The target is SarR, an HTH-type transcriptional regulator from bacteria.

Target sequence: MSKINDINDLVNATFQVKKFFRDTKKKFNLNYEEIYILNHILRSESNEISSKEIAKCSEFKPYYLTKALQKLKDLKLLSKKRSLQDERTVIVYVTDTQKANIQKLISELEEYIKN

Starting binder sequence: YNEAVAQWIFDVIDYAELGRGVSRATLRRALRALDALGEELDEDDEDDDDPQRFNREDYRFLRRILLRLLAQ

Structure prediction before any mutation:
Amino acid sequence: MSKINDINDLVNATFQVKKFFRDTKKKFNLNYEEIYILNHILRSESNEISSKEIAKCSEFKPYYLTKALQKLKDLKLLSKKRSLQDERTVIVYVTDTQKANIQKLISELEEYIKN
Amino acid sequence: YNEAVAQWIFDVIDYAELGRGVSRATLRRALRALDALGEELDEDDEDDDDPQRFNREDYRFLRRILLRLLAQ
Repeated sequence: MSKINDINDLVNATFQVKKFFRDTKKKFNLNYEEIYILNHILRSESNEISSKEIAKCSEFKPYYLTKALQKLKDLKLLSKKRSLQDERTVIVYVTDTQKANIQKLISELEEYIKN
Repeated sequence: YNEAVAQWIFDVIDYAELGRGVSRATLRRALRALDALGEELDEDDEDDDDPQRFNREDYRFLRRILLRLLAQ
């Protein structure tokens, strides 16, 4: 994204962001929280991330995080398990195949970042 | 809508799917709570108005999952 220096830049940038999420919701049925989580997993060096870590980094309210994770799990893009150390803690994990699928999906989403 | 009730329904689904299990009575209570949330949608709710808000898509998604769990 170009630097935002005035109101015109801000309006144009805002329009592009709104267009991106509208178009990708229609094409992929994914919203901001879901895309955020997928990108976060892809950027992580580990294949396991606690839901608490995702909540801390994203600052999503608990409901929105839980909703997004359940949808991504239902789509088979990630998996959940309980922590062996604390069964109350949910661990998000991905197989190598799932991580490759996420990379492919993120690459497809990036094609919608037009100009 | 009551965000805490929606969160509780997701928690019930997690317990049912992630190994500890929940009673069928608890699953039925979750379904009743979900249907009550769904009744609040009937007059004004449209798709995608506010993605942070409980909507018809959320209702259908959760209902499908709960019915699947009850069918086991």

Every structure here is computed, and the effect of each sequence change was inferred from how favorably a structure prediction model rated the interface; nothing was measured.

The first variant carried one edit, F10Y. F10 sits on the binder's helix 1, where it lay against Y63, T66, K67 and Q70 of the target. The edit is computed to be strongly favorable, and it was carried into the working design. Y10 kept all four neighbors, so the gain probably comes from its added hydroxyl, which suits a surface that is partly polar. Nearby, the binder's E3 also picked up a salt bridge with the target's K61.

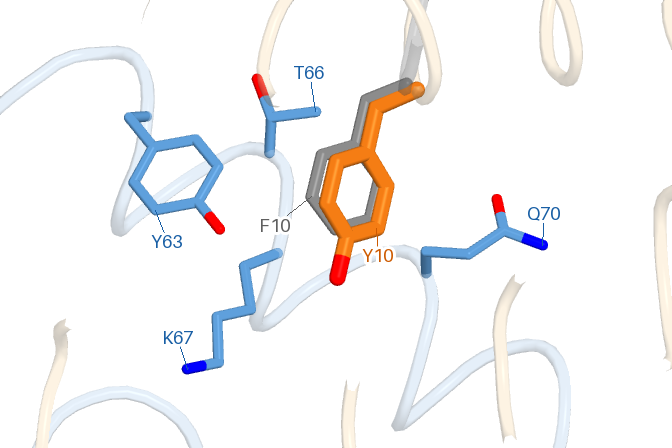
Close-up of F10Y, with the old side chain in gray, the new one in orange and target residues Y63, T66, K67 and Q70 in blue. Throughout, dashed lines are the polar contacts of just the one model drawn; some don't hold up in repeat predictions, and the text doesn't count them.

The next variant combined Y10Q, Y15I, D50A and F61H. Y10 held the contacts just described, Y15 lay against the target's R82, D50 grazed Y64 from a loop, and F61, on helix 3, rested on Q70, K71 and D74. The predicted effect is strongly negative, and the working design stayed as it was. The model could no longer place the binder with confidence, so there are no new contacts to read. Three aromatic side chains were lost at once, a likely cause, but the edits cannot be separated.

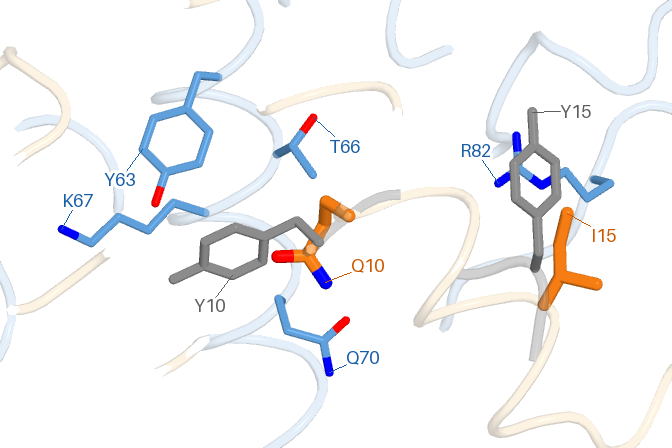
Close-up of Y10Q and Y15I beside target residues Y63, T66, K67, Q70 and R82.

E3A and R64Y came together next. E3, on helix 1, paired with K61 and lay against Y63; R64, on helix 3, formed a salt bridge with D74. The pair is computed to be unfavorable, and it was dropped. A3 no longer reached the target steadily, and Y64 of the binder made only slight contact with D74. The lost contact with Y63 probably contributed, along with two lost charge pairs.

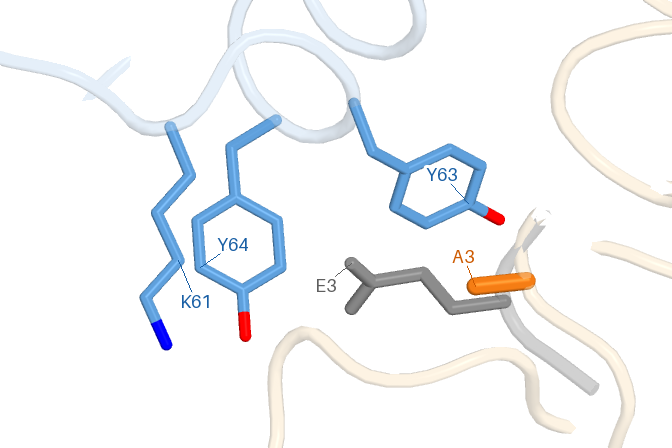
Close-up of E3A beside target residues K61, Y63 and Y64.

Another variant held Q7R, E17K, R20K and R64Q. On helix 1, Q7 hydrogen-bonded to T66 and E17 did the same with Q70 while pairing with K73. R20, in the loop after that helix, had no steady partner, and R64 paired with D74. The predicted effect is strongly negative, and the working design was kept. No reliable placement came back. E17K would set a lysine facing the target's K73, so repulsion is a plausible part of the trouble.

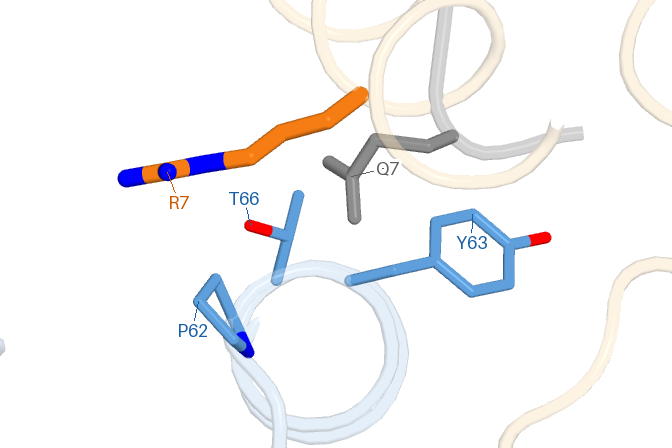
Close-up of Q7R beside target residues P62, Y63 and T66.

Q7D was then paired with Q52F. Q7 still bonded to T66, while Q52, in the loop before helix 3, hydrogen-bonded to E33 and lay against E33 and Y64. Together the edits are computed to be strongly unfavorable, so neither was kept. Again the model found no dependable placement. Aspartate is shorter than glutamine and charged, and phenylalanine's side chain cannot hydrogen-bond, so both polar partnerships were probably compromised.

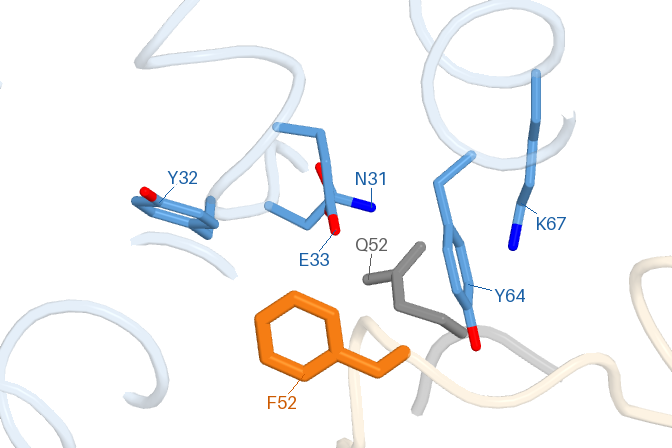
Close-up of Q52F beside target residues N31, Y32, E33, Y64 and K67.

The same loop was edited again with Q52R and F54I. Q52 had the contacts with E33 and Y64 noted above, and F54 only brushed Y63. The predicted effect is negative, and the working design did not change. R52 found no steady partner, even with the acidic E33 in the area, while I54 touched Y63 as lightly as before. On helix 1, E3 lost its pairing with K61, Q7 its packing against T66 and Y15 its contact with R82. This wider loosening is the likeliest reason.

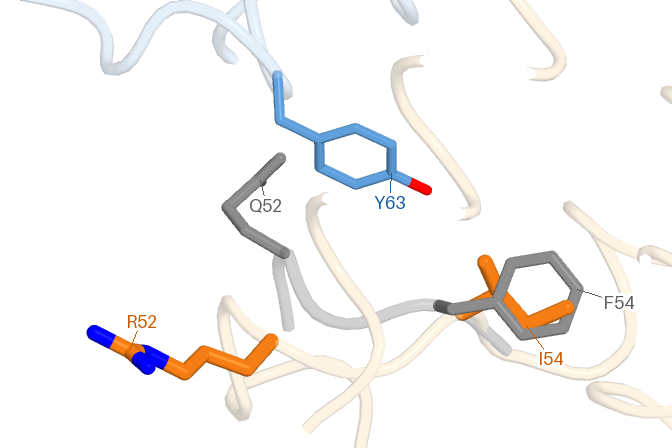
Close-up of Q52R and F54I near target residue Y63, with the old binder laid onto the new pose.

Four edits followed: Y1F, Y10L, E17D and N55W. Y1, at the start of the chain, grazed Y63; Y10 covered Y63, T66, K67 and Q70; E17 bonded to Q70 and K73; and N55, in a loop, lightly touched K67. This variant is computed to be strongly unfavorable and went no further. L10 kept all its neighbors but Q70, D17 kept both polar contacts, and F1 and W55 had no steady ones. Leucine lacks both the ring and the hydroxyl of tyrosine, which may matter most, though no edit was tested alone.

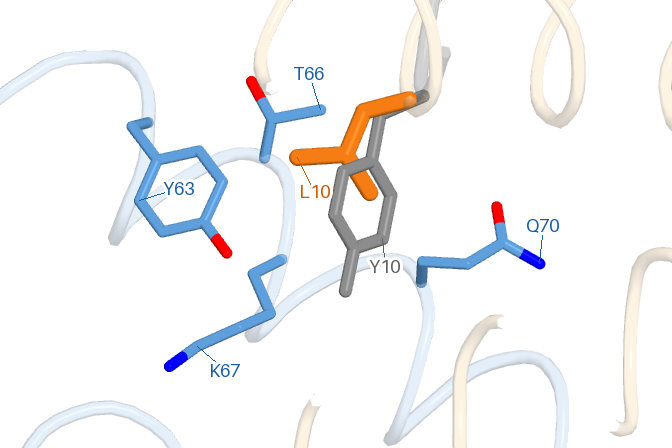
Close-up of Y10L beside target residues Y63, T66, K67 and Q70.

Y10F, which reversed the first edit, was tried with E40Q. Y10 had its usual four neighbors; E40, on helix 2, had no steady contact with the target. The predicted effect is negative, and Y10 and E40 both stayed. F10 lay against the same four residues, and Q40 remained uninvolved. That agrees with the earlier result for F10Y, again pointing to the hydroxyl, although E40Q cannot be excluded as a contributor.

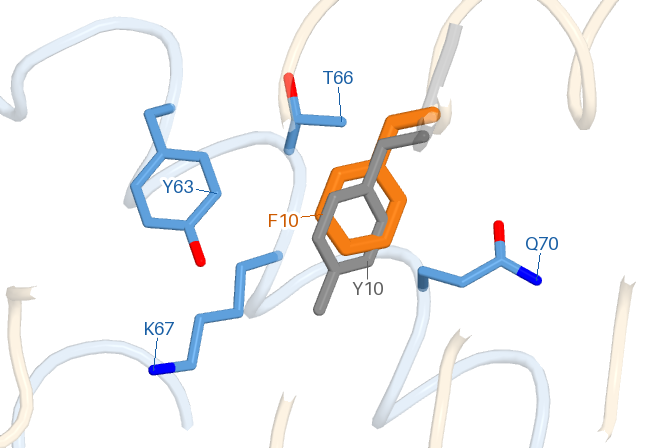
Close-up of Y10F beside target residues Y63, T66, K67 and Q70.

Y1W and P51G came next. Y1 only grazed Y63, and P51, in the loop before helix 3, lightly touched K67. The pair is computed to be favorable, and both edits entered the working design. W1 now lay firmly against Y63, while G51 stayed in light contact with K67 and also Y64. The backbone of Q52 gained a hydrogen bond to Y64, though its side chain let go of E33 and E3 lost its pairing with K61. The larger aromatic surface of tryptophan against a tyrosine probably helped; how much P51G added is unknown.

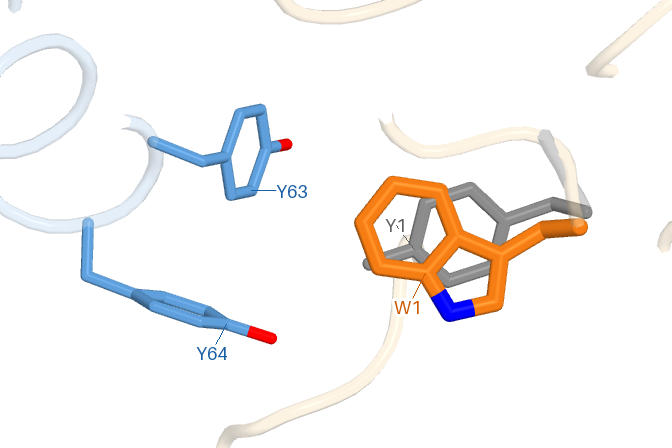
Close-up of Y1W beside target residues Y63 and Y64.

A variant with Y10E, E17P, L18R and F61Y altered the center of the interface. Y10 and E17 held the contacts already described, L18 covered part of K80 from helix 1, and F61 lay on Q70, K71 and D74. The predicted effect is strongly negative, and the working design was retained. The binder's placement became unreliable. Proline fits poorly inside a helix, and R18 would bring a positive charge to K80, so either edit could be to blame.

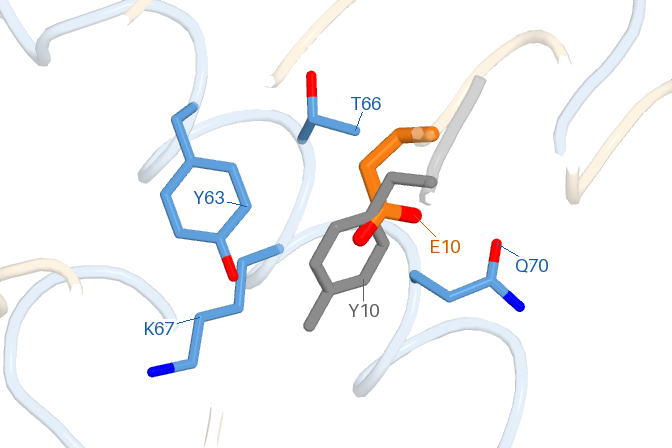
Close-up of Y10E beside target residues Y63, T66, K67 and Q70.

E3I and Q52E were then made together. E3 by now only lay against Y63, and Q52 contacted Y64 through both its backbone and its side chain. The combination is computed to be favorable, and it became part of the working design. I3 kept the contact with Y63, where a greasy side chain plausibly suits the ring better than a charged one. E52 kept only the backbone hydrogen bond to Y64, so the contacts do not show what, if anything, that edit contributed.

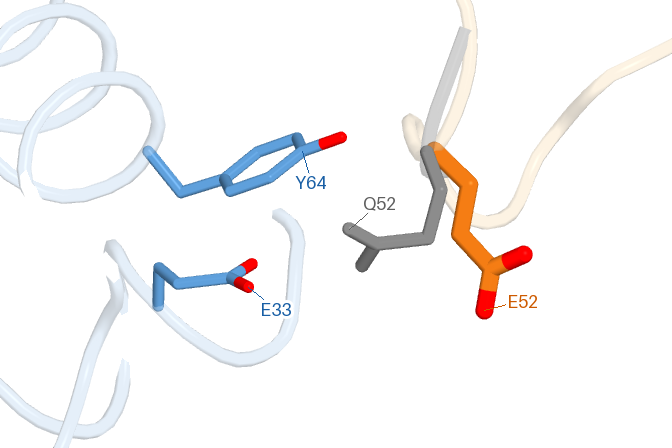
Close-up of Q52E beside target residues E33 and Y64.

I3V, A6V, E57L and D58E made up another variant. I3 and A6 both lay against Y63 from helix 1. On helix 3, E57 paired with K25 and hydrogen-bonded to N29, and D58 paired with K67. The predicted effect is strongly negative, and none of the four was adopted. The model gave no trustworthy placement. E57L removes the negative charge that faced K25, one plausible cause among four untested ones.

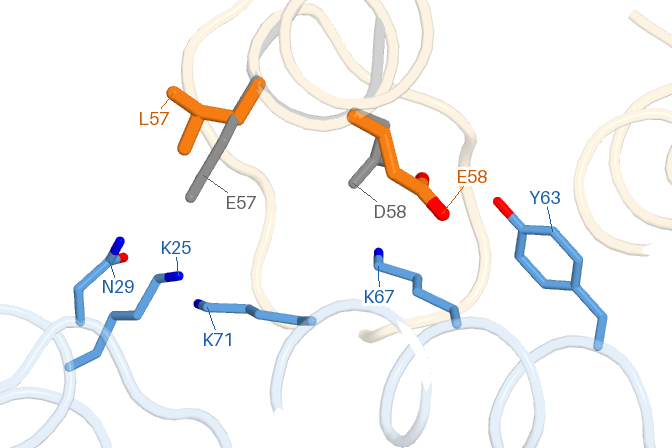
Close-up of D58E and E57L near target residues K25, N29, Y63, K67 and K71, with the variant laid onto the earlier design's pose.

The following variant joined Y15Q, E17W, R20H and E57S. Y15 grazed R82, E17 served Q70 and K73, R20 now paired with the target's E87, and E57 held K25 and N29. The set is computed to be strongly unfavorable and was discarded. W17 lay against K73 and K80, H20 hydrogen-bonded to R82, Q15 still grazed R82, and S57 touched nothing steadily. L18 also let go of K80, and I65 of Q70. Two acids that faced lysines were gone, which probably hurt.

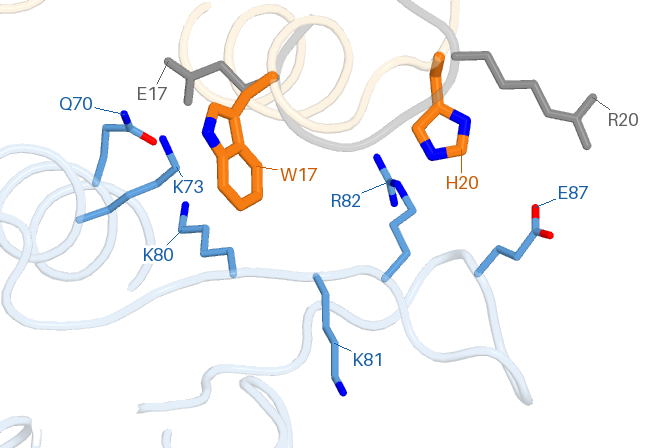
Close-up of E17W and R20H beside target residues Q70, K73, K80, K81, R82 and E87.

D14E was tried with E40Q. D14, on helix 1, formed a salt bridge with K80, and E40 remained clear of the target. The predicted effect is about neutral, and the working design was left alone. E14 kept the salt bridge and also lay along K80, while L18 reached K81. R20, however, now sat close to R82, and that meeting of like charges may have offset the gains.

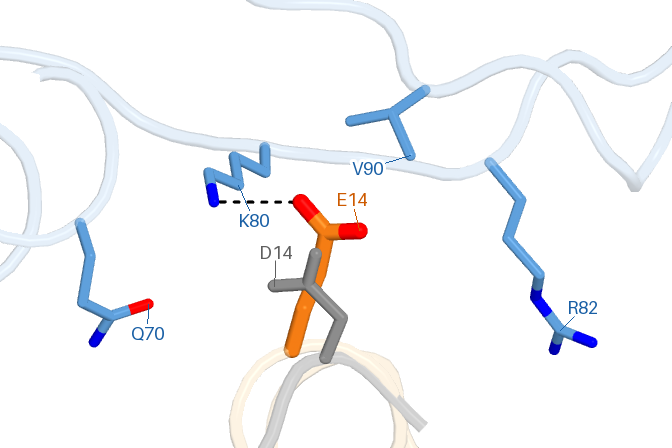
Close-up of D14E beside target residues Q70, K80, R82 and V90.

D14E was then tested alone, again replacing the aspartate paired with K80. By itself it is computed to be strongly unfavorable, and D14 stayed. Yet E14 made the same contacts with K80 as in the previous variant, and R20 again crowded R82. The contacts do not explain why the two results differ so much.

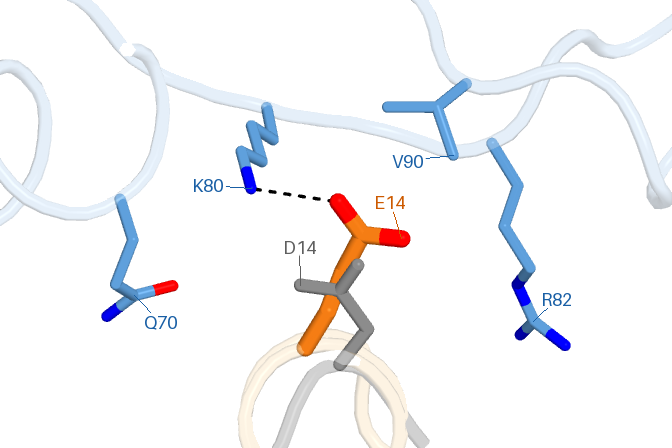
Close-up of D14E, made alone, beside target residues Q70, K80, R82 and V90.

R64V was also tested alone. R64 formed a salt bridge with D74 from helix 3. The predicted effect is close to nil, and the arginine was kept. V64 had no steady contact with the target. The binder's R68 also pairs with D74, which may be why losing one of the two arginines cost so little.

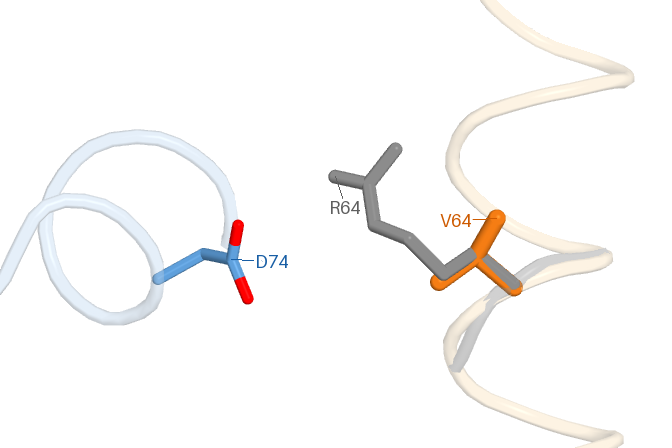
Close-up of R64V beside target residue D74.

D14E returned in a set with Y15R, R20E and E46D. D14 paired with K80, Y15 grazed R82, R20 paired with E87, and E46, in a loop, was free of the target. The set is computed to be favorable, and all four edits joined the working design. E14 kept its salt bridge and lay against K80 and V90, E20 paired with R82, R15 still only grazed R82, and D46 stayed uninvolved. Placing a negative charge by R82, where R20 had crowded it in the earlier D14E variants, is a likely reason, though the set was not split.

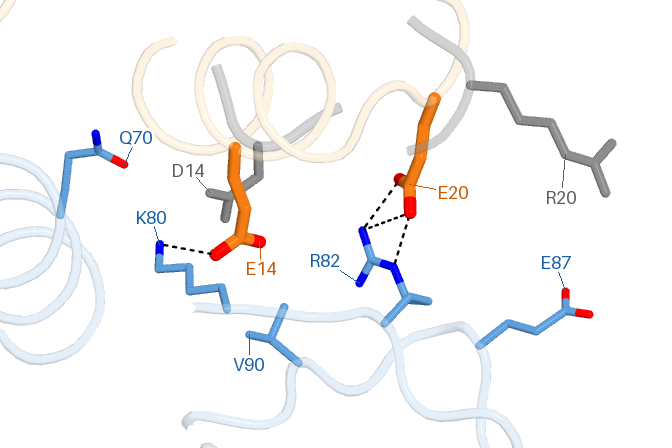
Close-up of D14E and R20E beside target residues Q70, K80, R82, E87 and V90.

A6F, E20S, E52S and I65S were combined next. A6 lay against Y63, E20 paired with R82, the backbone of E52 hydrogen-bonded to Y64, and I65, on helix 3, covered part of Q70. The predicted effect is strongly negative, and the working design stood. F6 still met Y63 and S20 hydrogen-bonded to R82, but S52 lost the backbone bond and S65 merely grazed D74. The small, polar serines probably gave up both charge pairing and greasy contact.

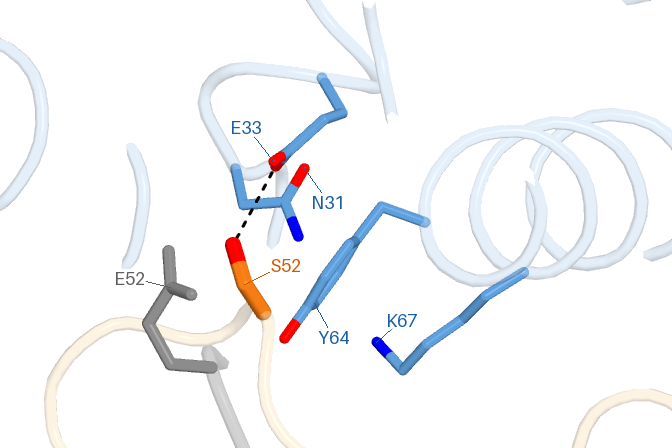
Close-up of E52S beside target residues N31, E33, Y64 and K67, with the old binder laid onto the new pose.

I3V, A6D, I13L and E20N followed. I3 and A6 lay against Y63, I13 grazed Q70, and E20 paired with R82. Together they are computed to be strongly unfavorable, and they were rejected. No reliable placement emerged. A6D would put a charge where a small greasy residue met a tyrosine, and E20N would remove the charge facing R82; either may have contributed.

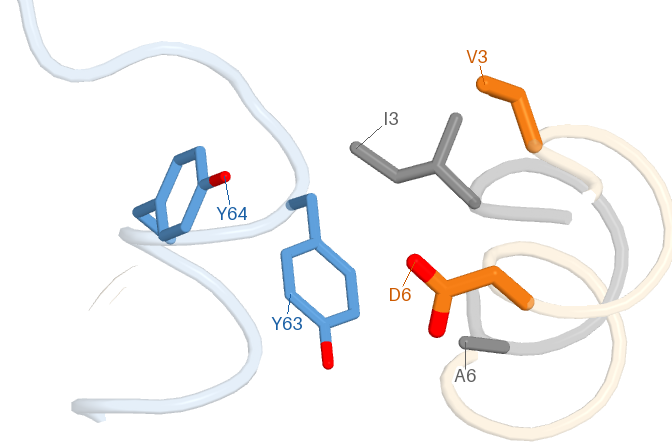
Close-up of A6D and I3V near target residues Y63 and Y64, with the variant laid onto the earlier design's pose.

The best design overall was therefore the one completed by D14E, Y15R, R20E and E46D, on top of F10Y, Y1W, P51G, E3I and Q52E. It is computed to be strongly favorable relative to the start.

Final binder sequence: WNIAVAQWIYDVIERAELGEGVSRATLRRALRALDALGEELDEDDDDDDDGERFNREDYRFLRRILLRLLAQ

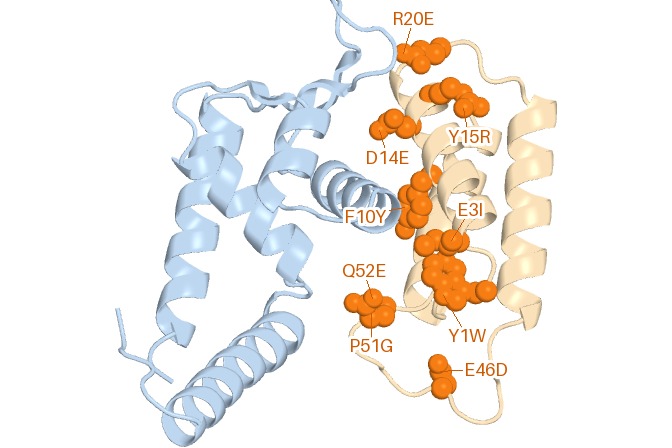
The whole final complex, with the target in pale blue, the binder in pale orange and the side chains that differ from the start as orange spheres.

For this target, the predictions favor a binder whose helix 1 covers Y63 with greasy and aromatic side chains and then meets the basic stretch beyond it with acids. Position 10 has the clearest evidence: tyrosine is favored over phenylalanine, and leucine, glutamine and glutamate appeared only in strongly unfavorable sets. Tryptophan at position 1 and isoleucine at position 3 also look suited to Y63, and alanine at position 6 is best left small, since valine, phenylalanine and aspartate there all came with poor results. Q7 is worth keeping for its bonds to Y63 and T66.

Acids are favored opposite the target's lysines and arginine: E17 for K73, E14 for K80, E20 for R82, E57 for K25 and D58 for K67. E14 comes with a caution, because it was favorable only in the set that also changed R20 to glutamate. On helix 3, F61 and I65 supply greasy contact around Q70, while R64 appears replaceable as long as R68 can still pair with D74. At position 52, glutamate is acceptable, and the backbone bond to Y64 seems worth preserving.

What to avoid is adding positive charge near K73, K80 or R82, putting proline inside helix 1, and trading the large greasy residues for small polar ones. Most of these warnings come from edits made together, so they are better treated as sensible defaults than as proven rules.